Designing a nanobody against ribosomal protein uS10

The target is small ribosomal subunit protein uS10 from the Parcubacteria group.

Target sequence: MAKETKSQKKKQDEKSKSDYTPRIRIKIKSYDYRVIDETLKEIISAVSRSGAKVVGPIFLPTVKRKYTVLRSSFVHKNSQDQFEKRIHNRLVDIMDFNHQTLEILRSLNLPAGVDVEIKM

Starting nanobody, numbered sequentially rather than by an antibody scheme: QVQLVESGGGLVQSGDSLRLSCTASGRTDGIYLMGWYRQAPGKRRELVADINKSLKPNYADSVKGRFTISRDNTKDTVYLQMNSLKPEDTAVYYCNAYDYILRPDYWGKGTQVTVSS

Co-folded model of the target and the binder:
Amino acid sequence: MAKETKSQKKKQDEKSKSDYTPRIRIKIKSYDYRVIDETLKEIISAVSRSGAKVVGPIFLPTVKRKYTVLRSSFVHKNSQDQFEKRIHNRLVDIMDFNHQTLEILRSLNLPAGVDVEIKM
Amino acid sequence: QVQLVESGGGLVQSGDSLRLSCTASGRTDGIYLMGWYRQAPGKRRELVADINKSLKPNYADSVKGRFTISRDNTKDTVYLQMNSLKPEDTAVYYCNAYDYILRPDYWGKGTQVTVSS
Repeated sequence: MAKETKSQKKKQDEKSKSDYTPRIRIKIKSYDYRVIDETLKEIISAVSRSGAKVVGPIFLPTVKRKYTVLRSSFVHKNSQDQFEKRIHNRLVDIMDFNHQTLEILRSLNLPAGVDVEIKM
Repeated sequence: QVQLVESGGGLVQSGDSLRLSCTASGRTDGIYLMGWYRQAPGKRRELVADINKSLKPNYADSVKGRFTISRDNTKDTVYLQMNSLKPEDTAVYYCNAYDYILRPDYWGKGTQVTVSS
């Protein structure tokens, strides 16, 4: 029954206060370095026109994705080449947003090869 | 879970002023944006103004300089002061609230504003 020591579970009040700090976090991923940066510039420009505050961008660590290309042969079953692709990641936080900001984000026209994740 | 009640609409003449108010009730502690949309017959509903919890306003171009939005966070109430009204401002005005935590928009039933020449 020593499950309710008074020391730690009572920090929820401070966490609840910080949980209500409004921001929109945008994560952008792409294999194409140039496409991701151009897309990021367009997003920042559009959002800034709505009057929202942009924090970032933050260049997150590049994620390396390895894959194996099998060269099939009746005699040499496991001849393999390994290739590496890089996934570029960017992060932007949007503060002081309004409904115009939200509409811009909902109507984003993203180019092919860019994956965008919006977290609120 | 949140209810919005508008008041202050009516019939006025061109050049007149009108003040709308909207009070949120229920579970309001997650409301981040409050504001006003309007819809004229045969037209798309459009944003008029909104204001965030830090009291930073945003206006549609068509109302800048004529309308003023304000908000009392202690009463969960948003106000729209509409000055220099024009016939093209005639519409049903809807209160809107955006809940950052639950992420749904809440809508009032609307209040009619009619501006005659």

All structures and changes in binding described here are computed, and none has been confirmed by measurement.

1. Y32D/D50P changes two binder loops. Tyr32 in CDR1 rests on target Pro22 and Phe97 and hydrogen-bonds to the Phe97 backbone, while Asp50 in CDR2 bonds to both the backbone and side chain of target His99. With these swaps, the binder is predicted to bind far less strongly than its parent, the starting design. No reliable bound structure emerges. Losing both an aromatic ring and a carboxylate may be responsible.

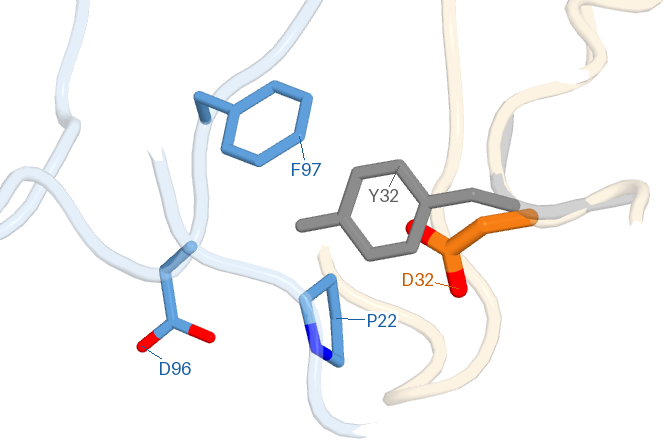
Y32D is laid onto the parent's pose, with the old side chain gray, the new one orange, and target Pro22, Asp96 and Phe97 blue. The close-ups each come from a single predicted structure, whose polar contacts are dashed; the description keeps to bonds found in a majority of the models.

2. D50W/D105S replaces the binder's Asp50, bonded to target His99, and Asp105 in CDR3, which only grazes that histidine. Compared with the parent, the pair produces much looser predicted binding and is dropped. The variant's placement is uncertain, but tryptophan is probably too bulky here and cannot accept hydrogen bonds as aspartate does.

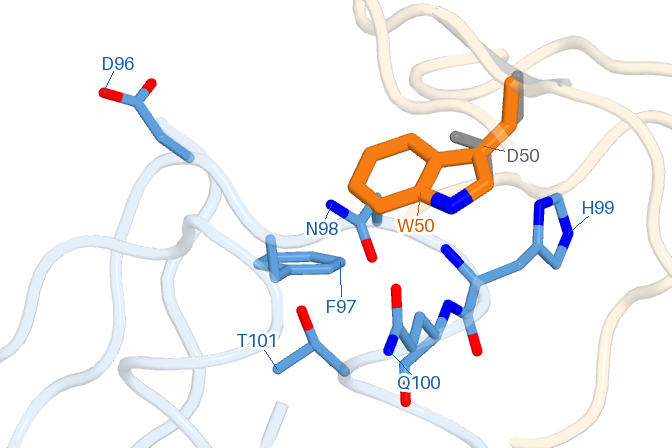
D50W is overlaid on the parent's pose beside target residues Asp96 to Thr101.

3. Y32N alone replaces the binder ring that lies against target Pro22 and Phe97. Judged against the parent, it confers greatly diminished binding in the prediction and is rejected. No convincing complex forms, suggesting that a small polar side chain cannot cover this nonpolar patch.

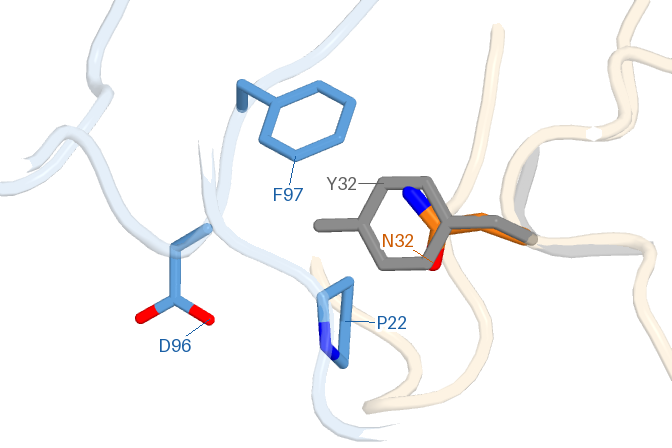
Y32N is placed on the parent's pose near target Pro22, Asp96 and Phe97.

4. N52F/Y100W enlarges two binder residues. Asn52 in CDR2 brushes target Asp96 and Phe97, while Tyr100 in CDR3 contacts target Pro22, Phe97 and Met120 and bonds to the Arg23 backbone. Taken together, the swaps appear to disfavor predicted binding strongly, so the parent stands. The bound arrangement is unresolved. Either new ring might crowd the site, and tryptophan also lacks tyrosine's hydroxyl.

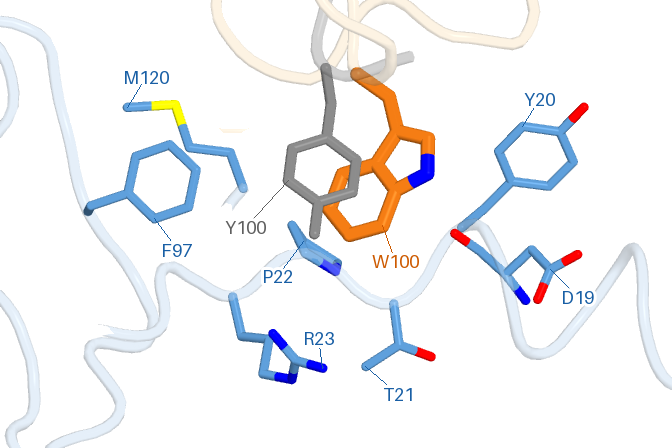
Y100W is laid onto the parent's pose among target Asp19 to Arg23, Phe97 and Met120.

5. Y32W/N58Y alters the binder's Tyr32, on target Pro22 and Phe97, and Asn58 in CDR2, against target Asn98. The variant is predicted to be affinity-enhancing and becomes the parent. Trp32 keeps the old contacts, including the backbone bond, and adds target Asp96. Tyr58 reaches target Ser50 and Gln100 as well as Asn98, which binder Asp50 now also touches. The larger rings probably bury more surface, though neither swap can take the credit alone.

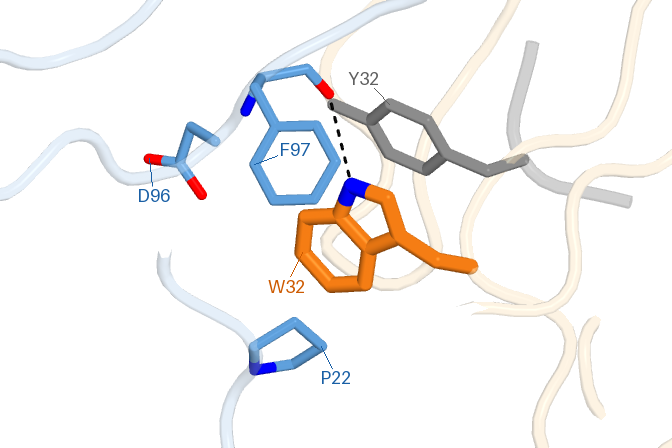
Y32W is shown with target Pro22, Asp96 and Phe97.

6. W32L/N52S shrinks the binder's Trp32, which covers target Pro22, Asp96 and Phe97, and Asn52, which skims the latter two. So edited, the binder is expected to bind far less strongly, and the parent is kept. There is no dependable model of the complex, but leucine may lack the broad, flat face that suits this patch.

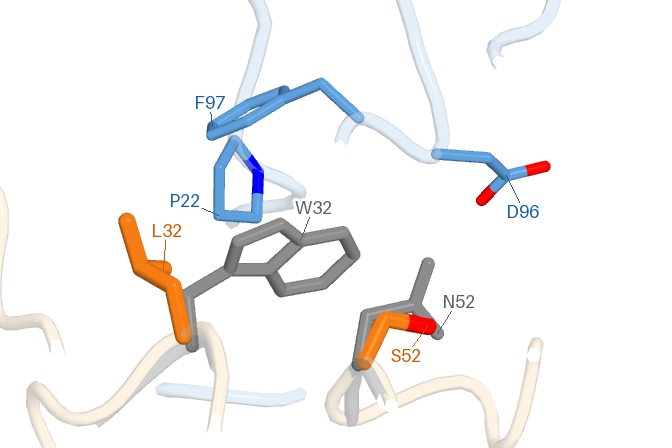
W32L/N52S is overlaid on the parent's pose by target Pro22, Asp96 and Phe97.

7. Y98T/Y100D replaces two CDR3 rings. In the parent, Tyr98 lies against target Phe97 and Leu102, and Tyr100 against target Tyr20 and Pro22. Compared with that design, the pair produces much looser computed binding and is discarded. The variant finds no clear position, plausibly because short polar side chains leave the hydrophobic surface uncovered.

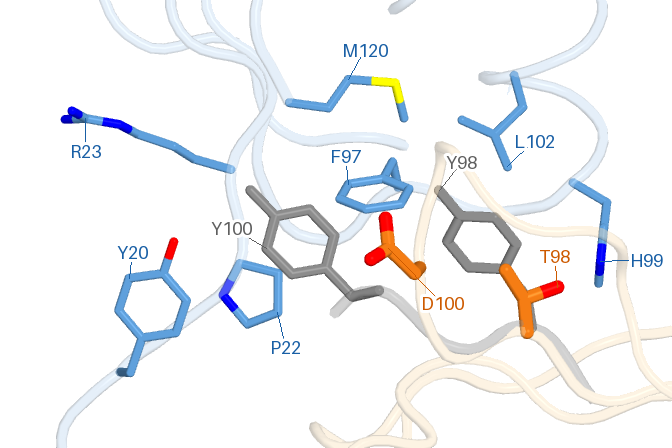
Y98T/Y100D is placed on the parent's pose near target Tyr20, Pro22, Phe97 and Leu102.

8. W32F/R103G changes the binder's Trp32, on target Pro22, Asp96 and Phe97, and Arg103 in CDR3, which leans on target Met120 and bonds to its backbone. Judged against the parent, the pair confers sharply diminished predicted binding and is not kept. New contacts cannot be assigned. Phenylalanine has no side-chain hydrogen-bond donor, and glycine removes a side chain while loosening the loop; either could matter.

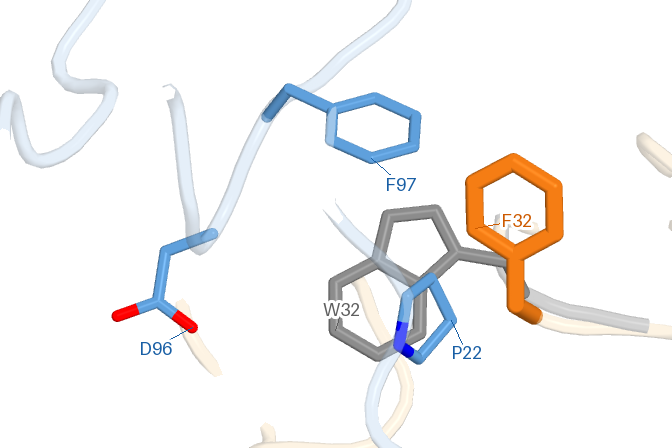
W32F is laid onto the parent's pose beside target Pro22, Asp96 and Phe97.

9. G26S adds a side chain at a CDR1 position with no lasting target contact. Taken on its own, it appears to disfavor modelled binding strongly and is dropped. The complex becomes uncertain, and the contacts do not explain why. Perhaps the loop needs a backbone shape that glycine adopts more easily.

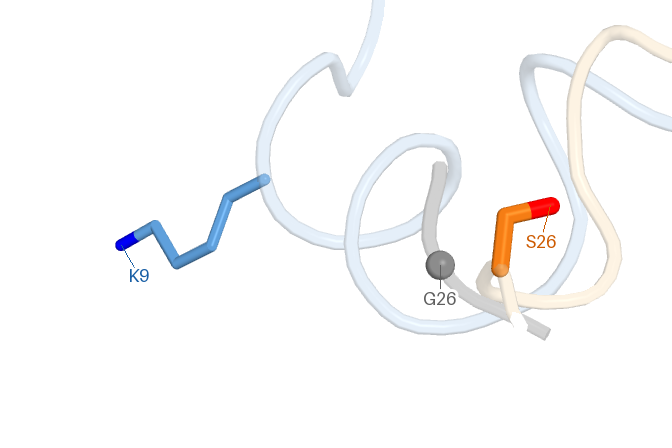
G26S is shown with target Lys9.

10. K53D reverses the charge of Lys53 in CDR2, which has no regular partner on the target. The variant is predicted to be severely affinity-lowering, so lysine stays. No trustworthy placement emerges. Lost contacts cannot account for this, although an altered loop shape or charge balance might.

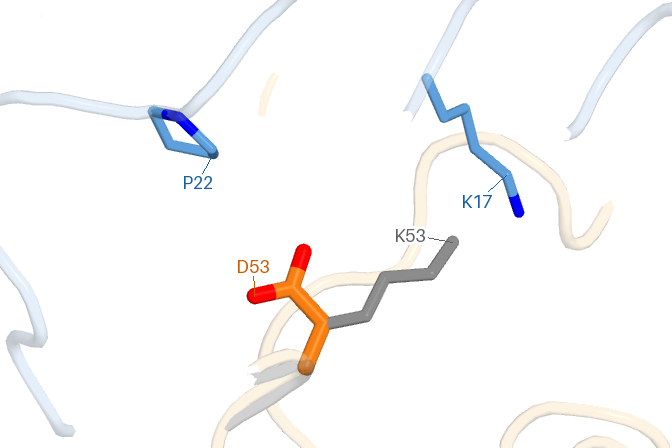
K53D is overlaid on the parent's pose with target Lys17 and Pro22.

11. L33V/D50E shortens Leu33 in CDR1, which lies along target Phe97, Asn98 and His99, and lengthens the binder's Asp50, which bonds to His99. With both swaps, the binder is predicted to bind far less strongly, and neither is retained. The new contacts are uncertain. Because both swaps conserve chemistry, the result suggests that exact shape and reach matter around this histidine.

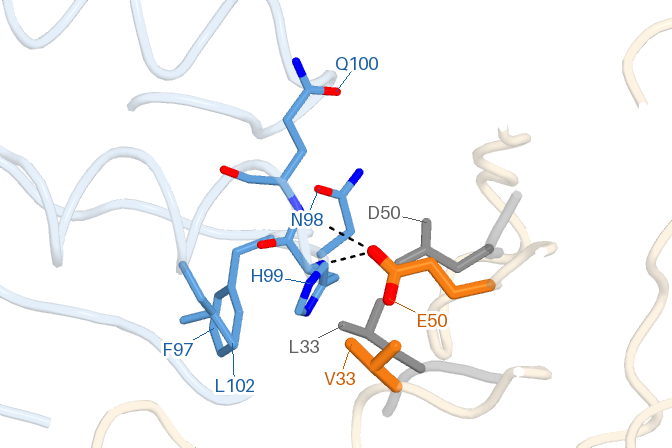
L33V/D50E is shown with target Phe97 to Gln100 and Leu102.

12. D105F puts a ring in place of the binder's Asp105, which lightly touches target His99. Compared with the parent, it produces roughly equivalent predicted binding and is not carried forward. Phe105 settles against target His99 and Leu102, and binder Asn96 gains packing with His99. The added nonpolar contact may only offset the loss of a carboxylate near the histidine.

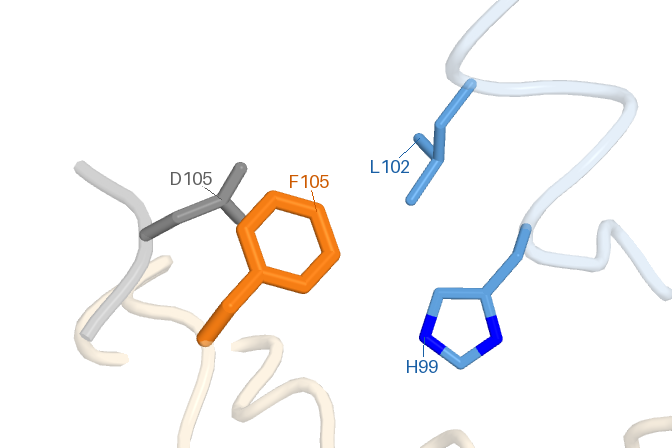
D105F is shown beside target His99 and Leu102.

13. S54N/I101R changes Ser54 in CDR2, which just reaches target Asp96, and Ile101 in CDR3, which makes no consistent contact. Judged against the parent, the pair confers improved predicted binding, and both swaps are carried forward. Asn54 hydrogen-bonds to Asp96, Arg101 finds no steady partner, and binder Arg103 loses its packing against target Met120. The longer amide's new bond is a plausible cause, though an effect of Arg101 cannot be excluded.

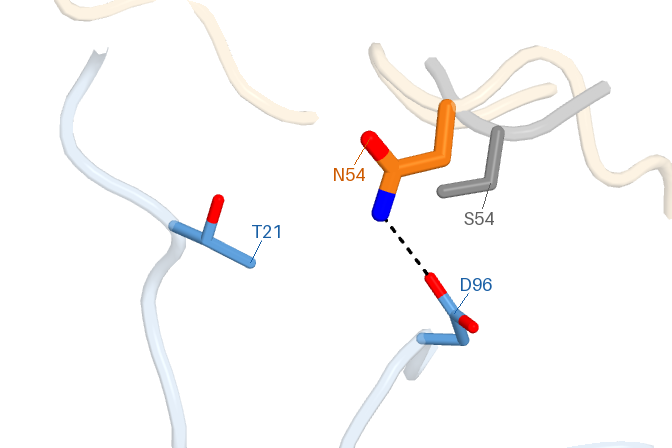
S54N is shown with target Thr21 and Asp96.

14. N52R/Y58Q replaces the binder's Asn52, at the edge of target Asp96 and Phe97, and Tyr58, which spans target Ser50, Asn98 and Gln100. Together, the swaps appear to disfavor computed binding heavily and are rejected. No reliable complex results. Arginine may be too long for the space, and glutamine likely covers less surface than the ring.

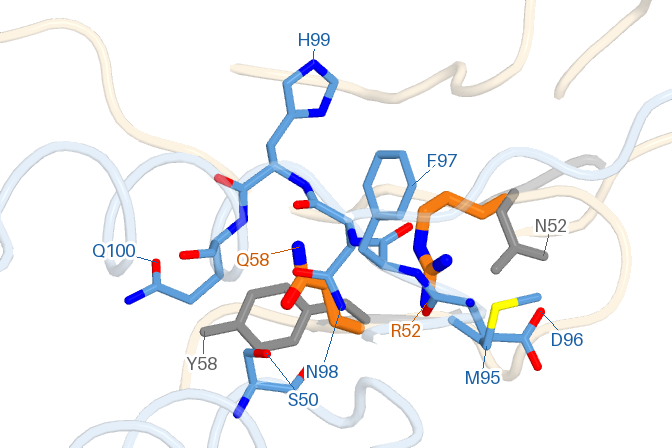
N52R/Y58Q is placed on the parent's pose near target Ser50 and Met95 to Gln100.

15. W32Y/K53L restores tyrosine at the binder's Trp32, now touching target Thr21, Pro22, Asp96 and Phe97, and removes the charge of Lys53, which has no stable contact. The variant is predicted to be strongly affinity-lowering, and the parent stands. Tyr32 keeps Pro22, Phe97 and the backbone bond but loses Thr21 and Asp96, while Leu53 grazes target Tyr20. The smaller ring may contribute, but trial 10 suggests that losing Lys53 could itself be costly.

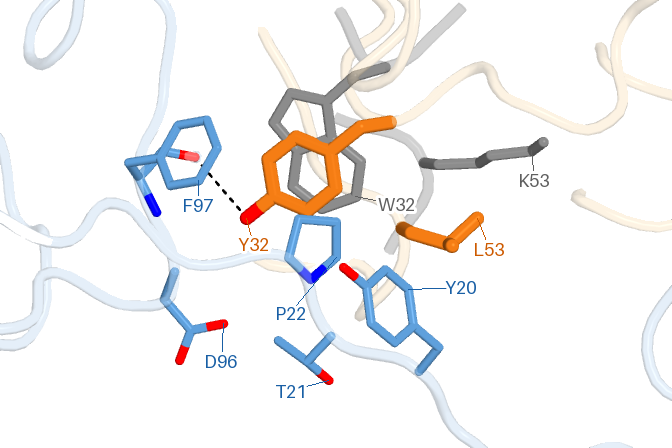
W32Y/K53L is shown with target Tyr20, Thr21, Pro22, Asp96 and Phe97.

16. P104Y replaces a CDR3 proline that has no persistent contact with the target. With this swap, the binder is predicted to bind more strongly, and the variant becomes the parent. Tyr104 makes no steady contact either, but neighboring Arg103 regains its packing against target Met120. The benefit is probably indirect, with removal of the rigid proline letting the loop settle differently.

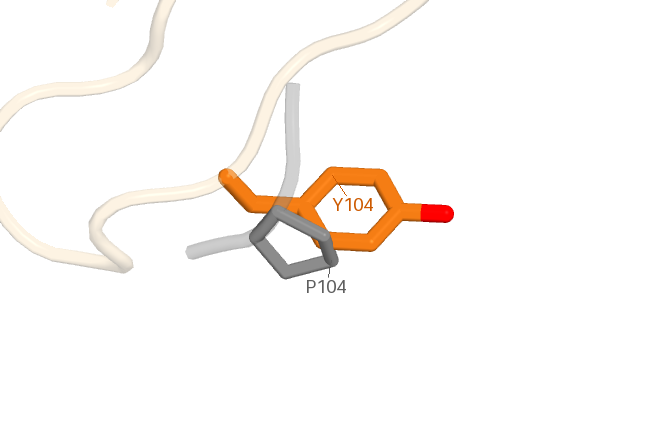
P104Y is shown with no target residue close enough to draw.

17. L33F/Y100L changes the binder's Leu33, against target Asn98 and His99, and Tyr100, which contacts target Pro22, Phe97 and Met120 and bonds to the Arg23 backbone. Compared with the parent, the pair produces far looser predicted binding and is dropped. The bound position is unresolved. Phenylalanine may crowd His99, while leucine supplies neither tyrosine's ring nor its hydroxyl.

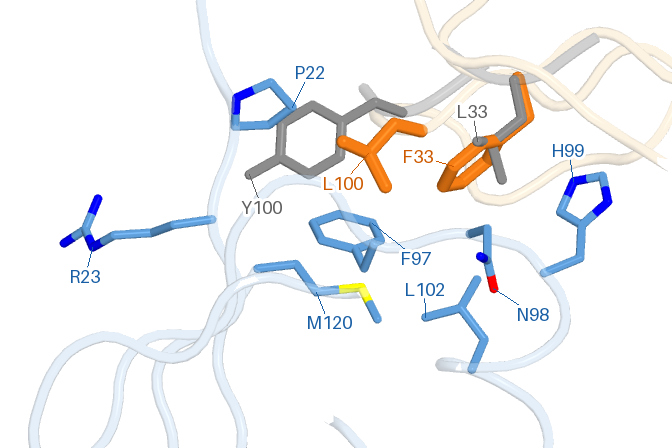
L33F/Y100L is laid onto the parent's pose among target Pro22, Arg23, Phe97 to His99 and Met120.

The best design overall comes from trial 16 and carries Y32W/S54N/N58Y/I101R/P104Y. It is predicted to bind far better than the starting nanobody, with a confidently modelled interface.

Final sequence: QVQLVESGGGLVQSGDSLRLSCTASGRTDGIWLMGWYRQAPGKRRELVADINKNLKPYYADSVKGRFTISRDNTKDTVYLQMNSLKPEDTAVYYCNAYDYRLRYDYWGKGTQVTVSS

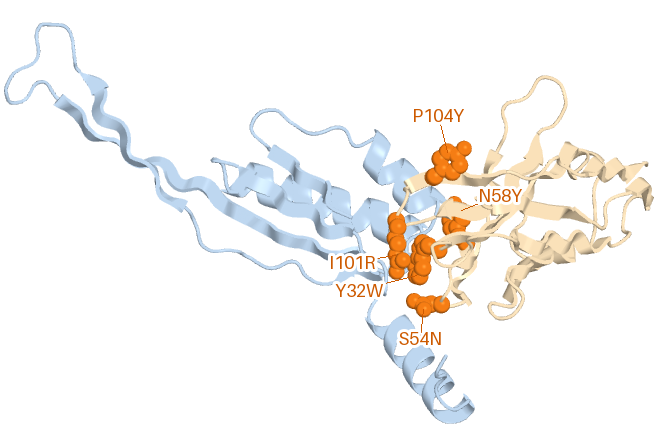
The whole final complex shows the target in pale blue and the binder in pale orange, with side chains that differ from the start as orange spheres.

The predictions favor a binder that covers the target's nonpolar surface with aromatic rings and surrounds its His99 with closely fitting partners. On the binder, Trp32 and Tyr100, both rings that can donate a hydrogen bond, cover target Pro22 and Phe97. Tyr98 meets target Leu102, Tyr58 spans target Ser50, Asn98 and Gln100, and the long side chain of Arg103 rests on target Met120. Around target His99, the binder's Leu33, Tyr37 and Leu47 provide packing, while the short polar Asp50, Asn96 and Asp105 provide hydrogen bonds, although position 105 also tolerates phenylalanine. Binder amides at 52 and 54 bond to target Asp96.

The predictions argue against a small polar residue at binder position 32 and, from paired swaps only, against resizing 33, 50 or 52 or replacing the tyrosines at 58, 98 and 100. Loop positions without steady contacts matter too: the predictions favor keeping Gly26 and Lys53 and exchanging Pro104 for tyrosine.